# An antibody Fv against a YdgH/BhsA/McbA-like domain

The surface that this antibody Fv covered on its target, a YdgH/BhsA/McbA-like domain-containing protein, consisted mainly of strands and adjoining loops, with both hydrophobic and charged side chains. All structures and binding outcomes described here were predicted by computer, not measured.

Target: MAMRRFTPLLLALLLGGCSVLQGTPEAPPPKTDRPQEIQKNQTEGLQKIGTVSTMIYGSPMDVEADIKAKVTAAKADYYVIVMIDDTMVPGQWYSQAIMYRKP

Starting Fv: VH: QVQLVESGGGVVRPGRSLRLSCAASGFGARLSLANWVRQAPGKGLEWVAYIDSYRGQIYYRDSVKGRFTISRDDSKNTLYLQMNSLRTEDTAVYYCAREDPIFTPSGDIVRKMLVWGLGTTVTVSS VL: DIVMTQSPLSLSVTPGEPASISCRSSQSLVFNEGSSDLDWYLQKPGHSPQLLIYLASNRASGVPDRFSGSGSGTEYTLKISRVEAEDVGVYYCMQDYSWHYTFGQGTKLEIK

Structure prediction before any mutation:
């Protein structure tokens, strides 16, 4: 039941190993006490509650950690990371996430 | 600065295929977050598809799902739209548009379609 | 999908006079603290679209200050305080509140 829905989510998080499934709407995982990263195709029916962004010197891991901290502080149910990029300022990583709540 | 140039448009019969390309050139010519947007003759703008490079997320408008495939080749800074099973209602000018970060007055960062190509024309007629 | 409705669909303006274009959405575009996911684009004749206003009220870089945007919820307005000949074209509102971006039908602005 709920465990079967997590399997397609995990496949989607493996960065589109199957192109037939890419962009196909699917339900987000069941809500938990912590924000969960999802893909954009899992956001139907969710309420967009805001965005968070960061730009820091360091690594992509530092940027992801900062984004996770910000979405957790905002008490989001889900979030979608839409960019991790260092092309704006050399050596400085930029990222943004869109936050969602289950209504 | 960055230029986006679409190509691959043409005139085809319904049911045929076309592949559109969008080549990025100039300083900062990455296509990390990009869209295809189309405009039928005498009509308004219509979003078609989205792709990003970070998580490989792809989205399509409902009317093109299963027929169109968006893809990227980072080594060539090129975005593609493979259009299969074309219909007369797919007739349009197709633009590629890159989403770029903008610093808001409050210091936040948002992304908006700032860089657009010139468009390529697709005509599907019998 | 979120339906975006513009009015008027066309208008003719004497140079130097103001213009106003309305955009209505089928649901609220407001997210955090009053920010709205509503953008305005201008497509000049023979050109691709260009961003004018983002988040309902912010001018994009290089956009003259005679352009202003306002609104919240489901109702938004683009105003041009003094129309110039270079402002001719079709104006579109667009929402990116949802991942299925949608545009209004467009408003064609012409010079009288």
């Amino acid at each position: 039941m709920a465990m079967r829905r997590f399997t397609p989510l995990l496949l989607a998080l493996l960065l589109g190993g199957c192109s037939v499934l890419q962009g196909t709407p699917e339900a987000p995982p069941p809500k938990t006490d912590r924000p969960q990263e999802i893909q954009k195709n899992q956001t139907e029916g969710l309420q967009k509650i805001g965005t968070v962004s960061t730009m820091i010197y360091g690594s992509p891991m530092d940027v992801e950690a900062d984004i996770k901290a910000k979405v957790t502080a905002a008490k989001a149910d889900y979030y979608v990371i839409v960019m991790i990029d260092d092309t704006m300022v050399p050596g400085q990583w930029y990222s943004q996430a869109i936050m969602y709540r289950k209504p | 600065q960055v230029q986006l140039v679409e190509s691959g448009g043409g005139v085809v019969r319904p049911g045929r295929s076309l592949r559109l390309s969008c080549a990025a050139s100039g300083f900062g010519a990455r296509l990390s977050l990009a869209n295809w947007v189309r405009q039928a003759p005498g009509k308004g703008l219509e979003w078609v598809a989205y792709i990003d490079s970070y998580r490989g997320q792809i989205y399509y408008r409902d009317s093109v799902k299963g027929r169109f495939t968006i893809s990227r080749d980072d080594s060539k800074n090129t975005l593609y739209l493979q259009m299969n099973s074309l219909r007369t209602e797919d007739t349009a000018v197709y633009y590629c548009a890159r989403e770029d970060p903008i610093f808001t007055p409050s210091g936040d960062i948002v992304r908006k379609m700032l860089v657009w190509g010139l468009g390529t024309t697709v005509t599907v007629s019998s | 999908d979120i339906v975006m409705t513009q009015s008027p669909l066309s208008l003719s303006v004497t140079p130097g006079e103001p213009a106003s274009i309305s955009c209505r959405s089928s649901q609220s575009l407001v997210f955090n603290e009053g920010s709205s996911d509503l953008d305005w684009y201008l497509q000049k004749p023979g050109h691709s679209p260009q961003l004018l206003i983002y988040l309902a009220s912010n001018r994009a870089s290089g956009v003259p200050d005679r352009f202003s945007g306002s609104g919240s919820g489901t109702e938004y307005t683009l105003k041009i305080s003094r129309v110039e000949a270079e402002d001719v074209g079709v104006y579109y509102c667009m929402q990116d509140y949802s991942w299925h971006y949608t545009f209004g039908q467009g408003t064609k602005l012409e010079i009288k």

Numbering is sequential along each chain. Antibody residues are marked heavy or light, and all others belong to the target. Each variant was compared with its parent sequence, the best design up to that point.

## Heavy S32→G / light F31→Y

Heavy S32 in CDR-H1 had no stable partner, while light F31 in CDR-L1 lay against K48 and G50. Predicted binding hardly changed, and the parent sequence was kept. Light Y31 touched the same residues, suggesting room for its hydroxyl, and heavy G32 remained unengaged.

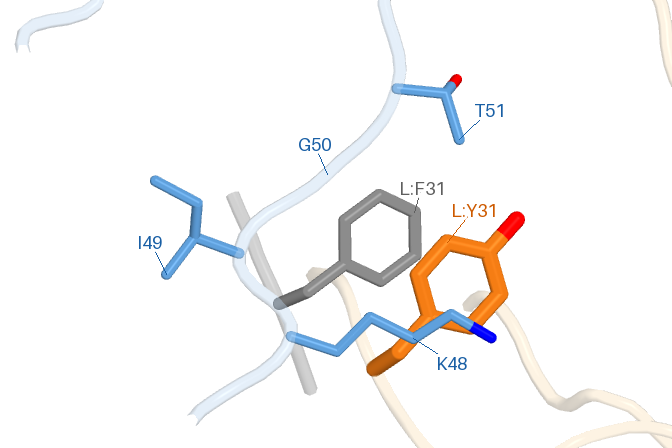
Light F31→Y near K48 and G50, with the old side chain gray, the new one orange and target residues blue. These views use one predicted model apiece and draw its polar contacts as dashes; only those that persist from model to model count as bonds in the text.

## Heavy R55→Y

In CDR-H2, heavy R55 formed salt bridges with E37 and E64. The variant was predicted to bind far more weakly and was discarded. It could not be placed reliably, perhaps because tyrosine offered these acids no positive charge.

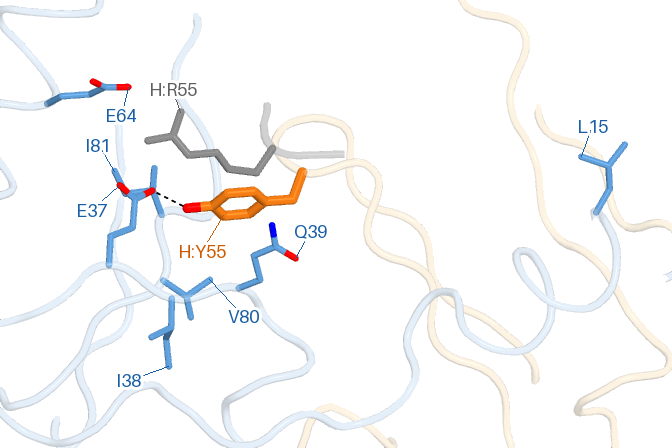
Heavy R55→Y near E37, E64 and I81.

## Heavy R30→H / light D37→Y

Heavy R30 in CDR-H1 rested on T87, and light D37 in CDR-L1 paired with K48. Predicted binding was much worse, so neither mutation was kept. No dependable complex emerged. Losing the salt bridge was a plausible cause, but the two effects could not be separated.

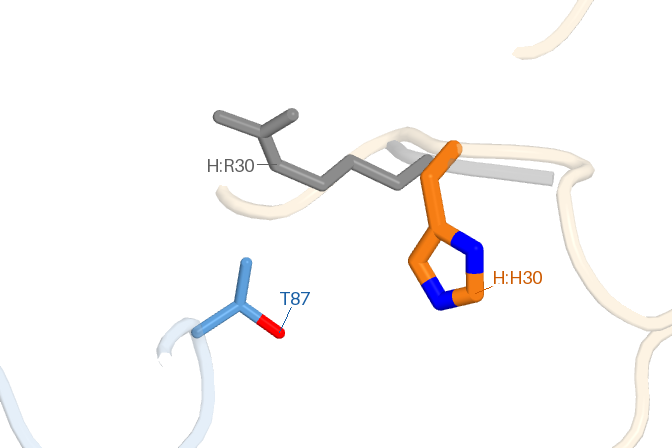
Heavy R30→H beside T87, overlaid on the parent's pose.

## Heavy R55→V

Valine replaced the arginine that bridged to E37 and E64. This variant was also rejected, with far weaker predicted binding and no reliable placement. Similar losses with large and small neutral residues suggested that the charge mattered.

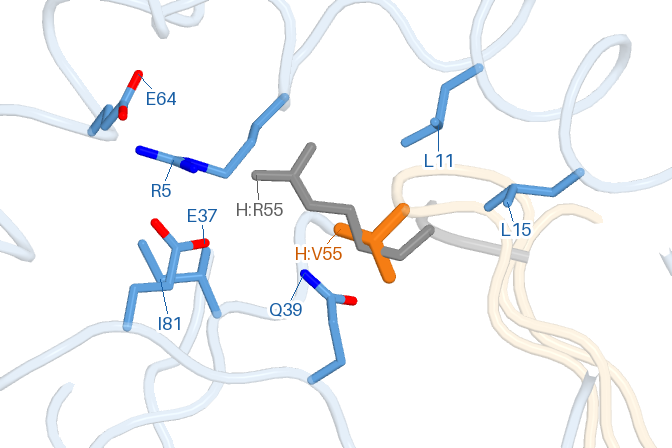
Heavy R55→V near E37, Q39 and E64.

## Heavy I109→P

Heavy I109 in CDR-H3 touched S53 and Y94 and made a backbone hydrogen bond to Q96. The variant was predicted to bind about as well, leaving the parent sequence in place. Proline kept the bond but lost the packing, which new contacts from light Y97 and light W99 may have offset.

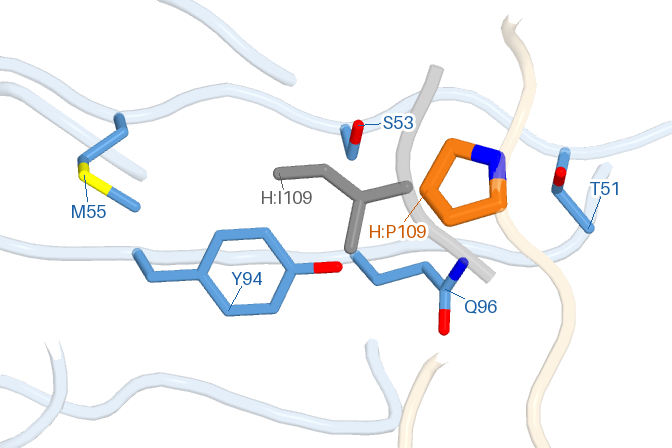
Heavy I109→P among S53, Y94 and Q96.

## Heavy Q57→E

Heavy Q57 in CDR-H2 lay along Q39 and K40, hydrogen-bonding to the lysine's backbone. Predicted to bind far more tightly, this variant became the parent sequence. Glutamate preserved those contacts and added a salt bridge to K40, probably benefiting from a complementary charge in nearly the same shape. Heavy D52 also paired with K40, and heavy S32 bonded to D85.

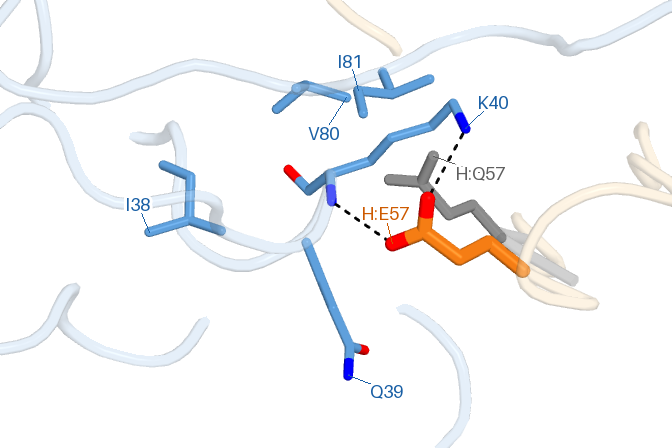
Heavy Q57→E beside Q39 and K40.

## Light E33→D

Light E33 in CDR-L1 made no lasting target contact. Shortening it nevertheless made predicted binding much worse, and glutamate stayed. Aspartate only grazed I49, while the bond from heavy S32 to D85 disappeared. The local contacts did not explain so large a loss.

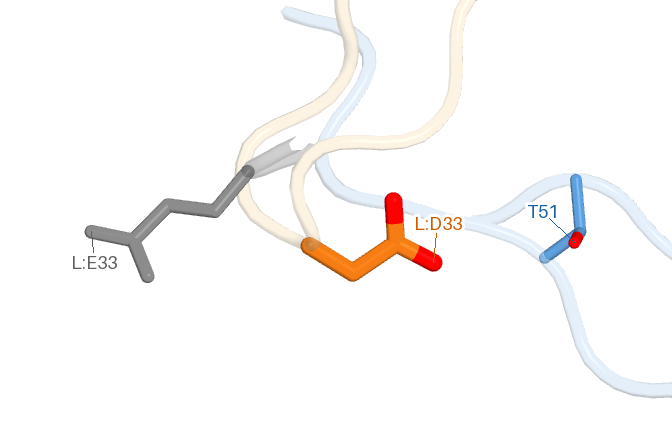
Light E33→D near T51.

## Heavy D52→Y

Heavy D52 in CDR-H2 formed a salt bridge with K40. The tyrosine variant was predicted to bind far worse and was dropped. The new residue met V82 and bonded to the I84 backbone, but the antibody shifted, and heavy Y54 lost E64 and I81. Lost charge and added bulk may both have contributed.

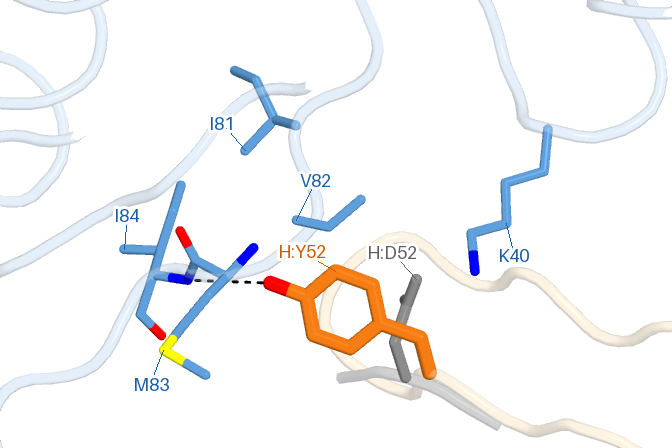
Heavy D52→Y among K40, V82 and I84.

## Heavy D52→Y / light E33→D

This variant combined removal of a K40 partner with shortening of the unengaged light-chain glutamate. Predicted binding was again far weaker, and the parent sequence stood. No trustworthy arrangement was found, so apparently neither mutation compensated for the other.

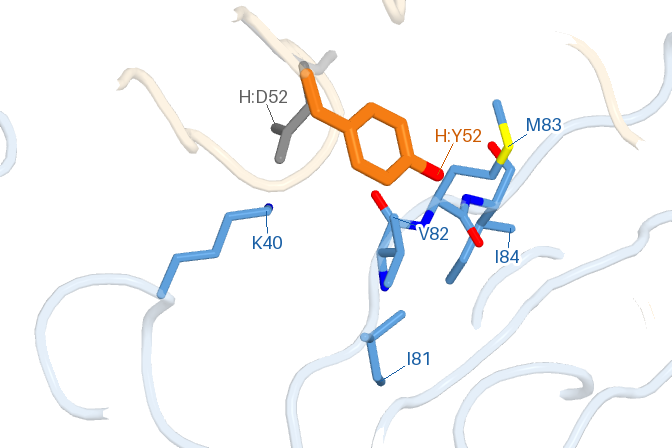
Heavy D52→Y near K40 and V82, overlaid on the parent's pose.

## Heavy Y54→H / heavy Y59→F

Within CDR-H2, heavy Y54 bonded to E64 and touched I81 and I84, while heavy Y59 covered G23, K40 and N41. The variant was predicted to bind better, and both mutations were carried forward. Histidine bonded to E37 and contacted I81, M83 and I84. Phenylalanine kept the earlier packing, suggesting a dispensable hydroxyl, and the heavy framework reached V20 and Q22. Neither mutation could be credited alone.

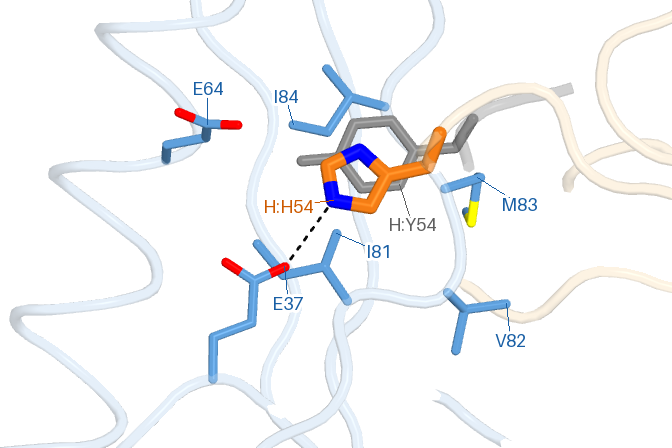
Heavy Y54→H among E37, E64, I81 and I84.

## Heavy D52→N / heavy R111→I

Heavy D52 paired with K40, and heavy R111 in CDR-H3 leaned on M83. Together the mutations gave much worse predicted binding, and the variant was set aside. Asparagine bonded to the V82 backbone instead of K40, while isoleucine touched V82, M83 and Q96. The missing salt bridge was a possible cause, though this variant alone could not establish that.

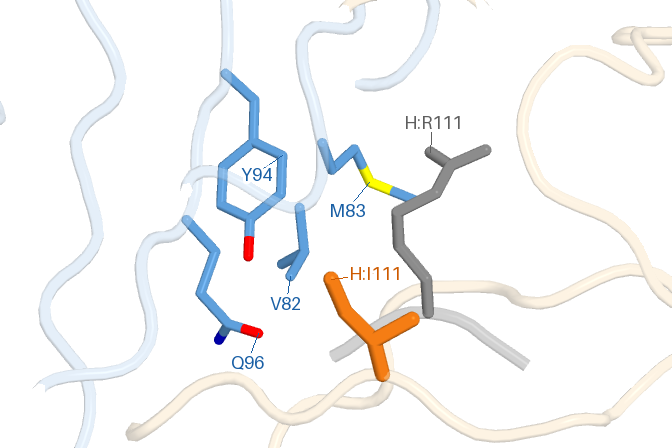
Heavy R111→I near V82, M83 and Q96.

## Heavy R111→I

Here only the arginine resting on M83 was replaced. Tighter binding was predicted, making this the new parent sequence. Isoleucine nestled against V82, M83 and Y94, a largely hydrophobic patch that probably suited it better than a charged residue. The comparison implicated heavy D52→N in the preceding loss.

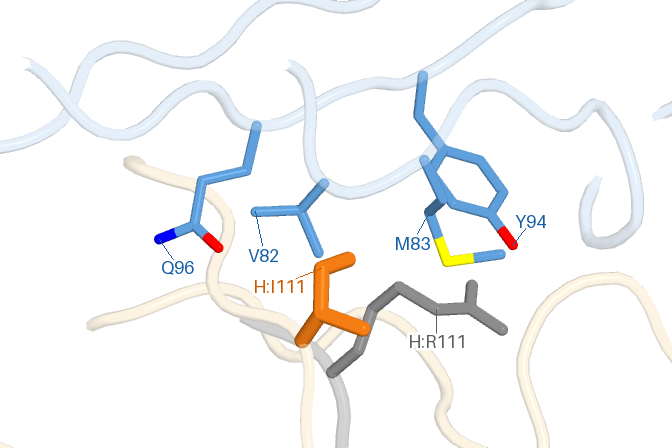
Heavy R111→I near V82, M83 and Y94.

## Heavy P101→M

Heavy P101 in CDR-H3 sat against M88 and Y94. With methionine, the Fv was predicted to bind far more weakly, so proline remained. Methionine kept those partners and added M55, but heavy I111 lost Y94. Proline's rigidity may have mattered more than the extra contact.

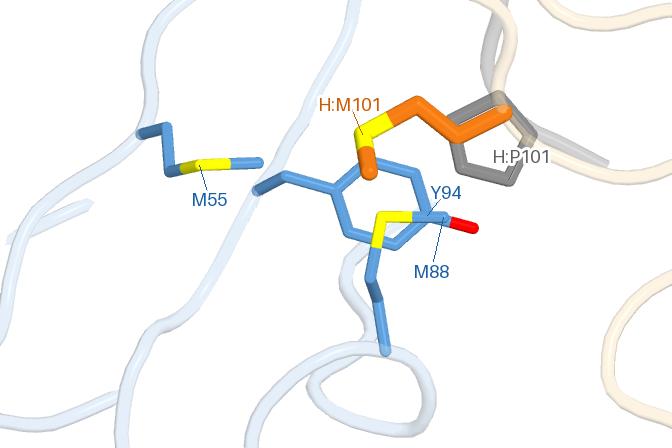
Heavy P101→M among M55, M88 and Y94.

## Heavy I109→V

In the current parent sequence, heavy I109 held S53 through packing and a backbone hydrogen bond. Predicted binding fell sharply, and valine was rejected. Its contacts moved to Y94 and Q96, and hydrogen bonds elsewhere to D85, K40 and E37 vanished. Since proline had been tolerated here without touching S53, the cost may have depended on the surrounding sequence or loop shape.

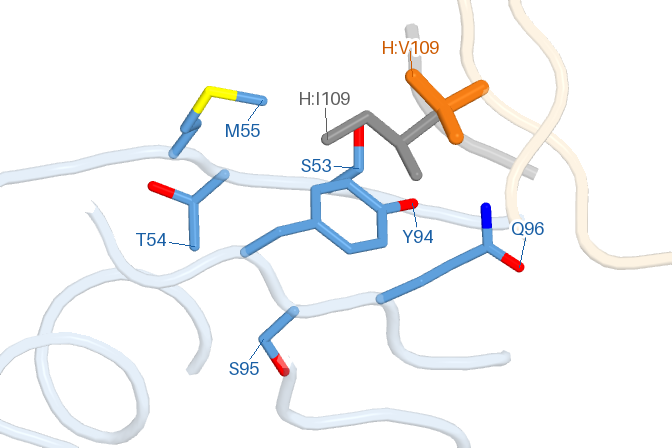
Heavy I109→V among S53, Y94 and Q96.

## Heavy R30→Y

By now, heavy R30 formed salt bridges with D85 and D86. The variant was predicted to bind worse and was not retained. Tyrosine found no stable partner, presumably because it could not match the acidic loop's charge, and heavy F27 lost P90.

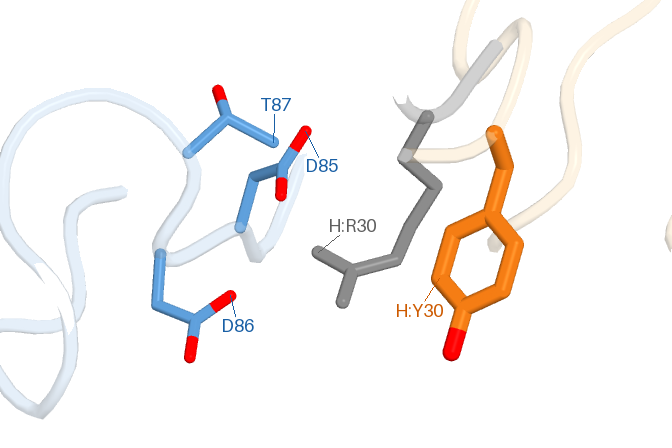
Heavy R30→Y beside D85, D86 and T87.

## Heavy S32→G

Heavy S32 hydrogen-bonded to D85. Removing its side chain led to far weaker predicted binding, so serine was kept. Glycine merely brushed M83, and contacts elsewhere with P90, K40 and S53 were lost. The same mutation had been tolerated alongside light F31→Y, probably because the D85 bond had not yet formed.

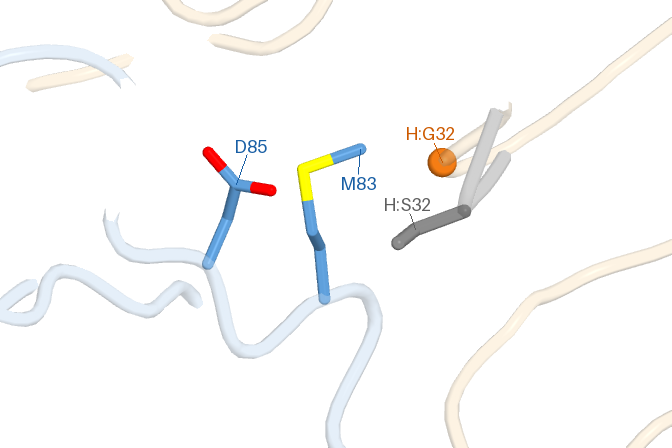
Heavy S32→G near M83 and D85.

## Light F31→L

Light F31 covered K48, G50 and T51, with a bond between its backbone and that of G50. Predicted binding was essentially unchanged, and the parent sequence stayed. Leucine retained the K48 and G50 packing, while new backbone bonds from its neighbours to K48 and I49 may have made up for the rest.

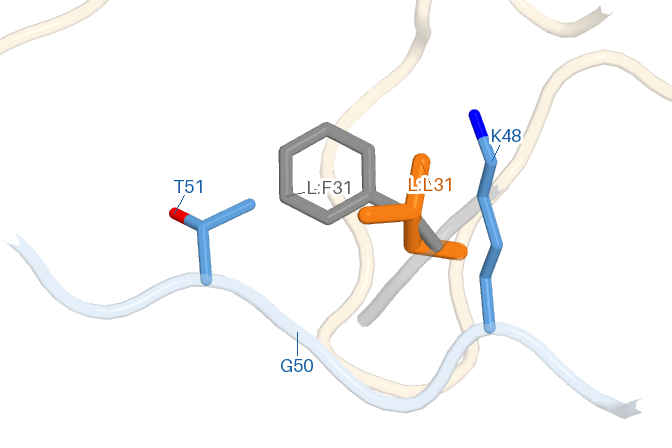
Light F31→L beside K48, G50 and T51.

## Heavy Y54→H / heavy Q57→E / heavy Y59→F / heavy R111→I

The best design overall carried these four mutations and was predicted to bind far more tightly than the starting Fv.

Final Fv: VH: QVQLVESGGGVVRPGRSLRLSCAASGFGARLSLANWVRQAPGKGLEWVAYIDSHRGEIFYRDSVKGRFTISRDDSKNTLYLQMNSLRTEDTAVYYCAREDPIFTPSGDIVIKMLVWGLGTTVTVSS VL: DIVMTQSPLSLSVTPGEPASISCRSSQSLVFNEGSSDLDWYLQKPGHSPQLLIYLASNRASGVPDRFSGSGSGTEYTLKISRVEAEDVGVYYCMQDYSWHYTFGQGTKLEIK

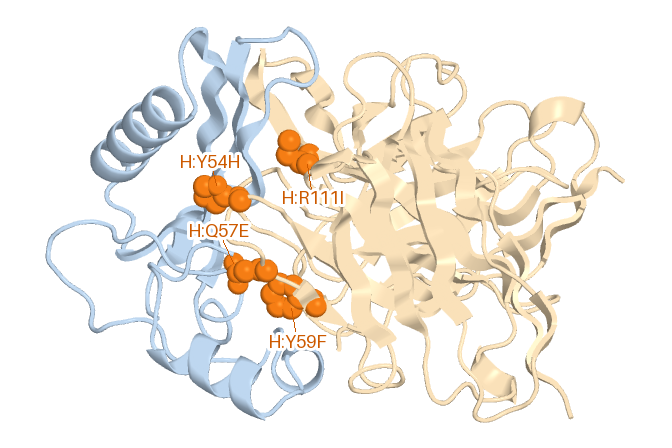
The final complex, with the target pale blue, the binder pale orange and the mutated side chains as orange spheres.

The predictions favored complementary charges: acids at heavy 52 and heavy 57 near K40, arginine at heavy 55 facing E37, and arginine at heavy 30 facing D85 and D86. In the final model, heavy D52 held the K40 salt bridge, while heavy E57 bonded to the K40 and N41 backbone. Serine was preferred at heavy 32 once it reached D85. Light D37 paired with K48, although it was never changed alone.

Against the hydrophobic surface, the predictions favored isoleucine at heavy 111 on V82, M83 and Y94, and proline at heavy 101 beside M88. Histidine at heavy 54 and phenylalanine at heavy 59 were favored as a pair, whereas light 31 accepted aromatic or aliphatic side chains.

The changes to avoid, by these predictions, were removing the charges at heavy 30, heavy 52 or heavy 55, replacing heavy P101 with methionine, and shortening heavy I109 to valine or light E33 to aspartate, conservative as those last mutations looked.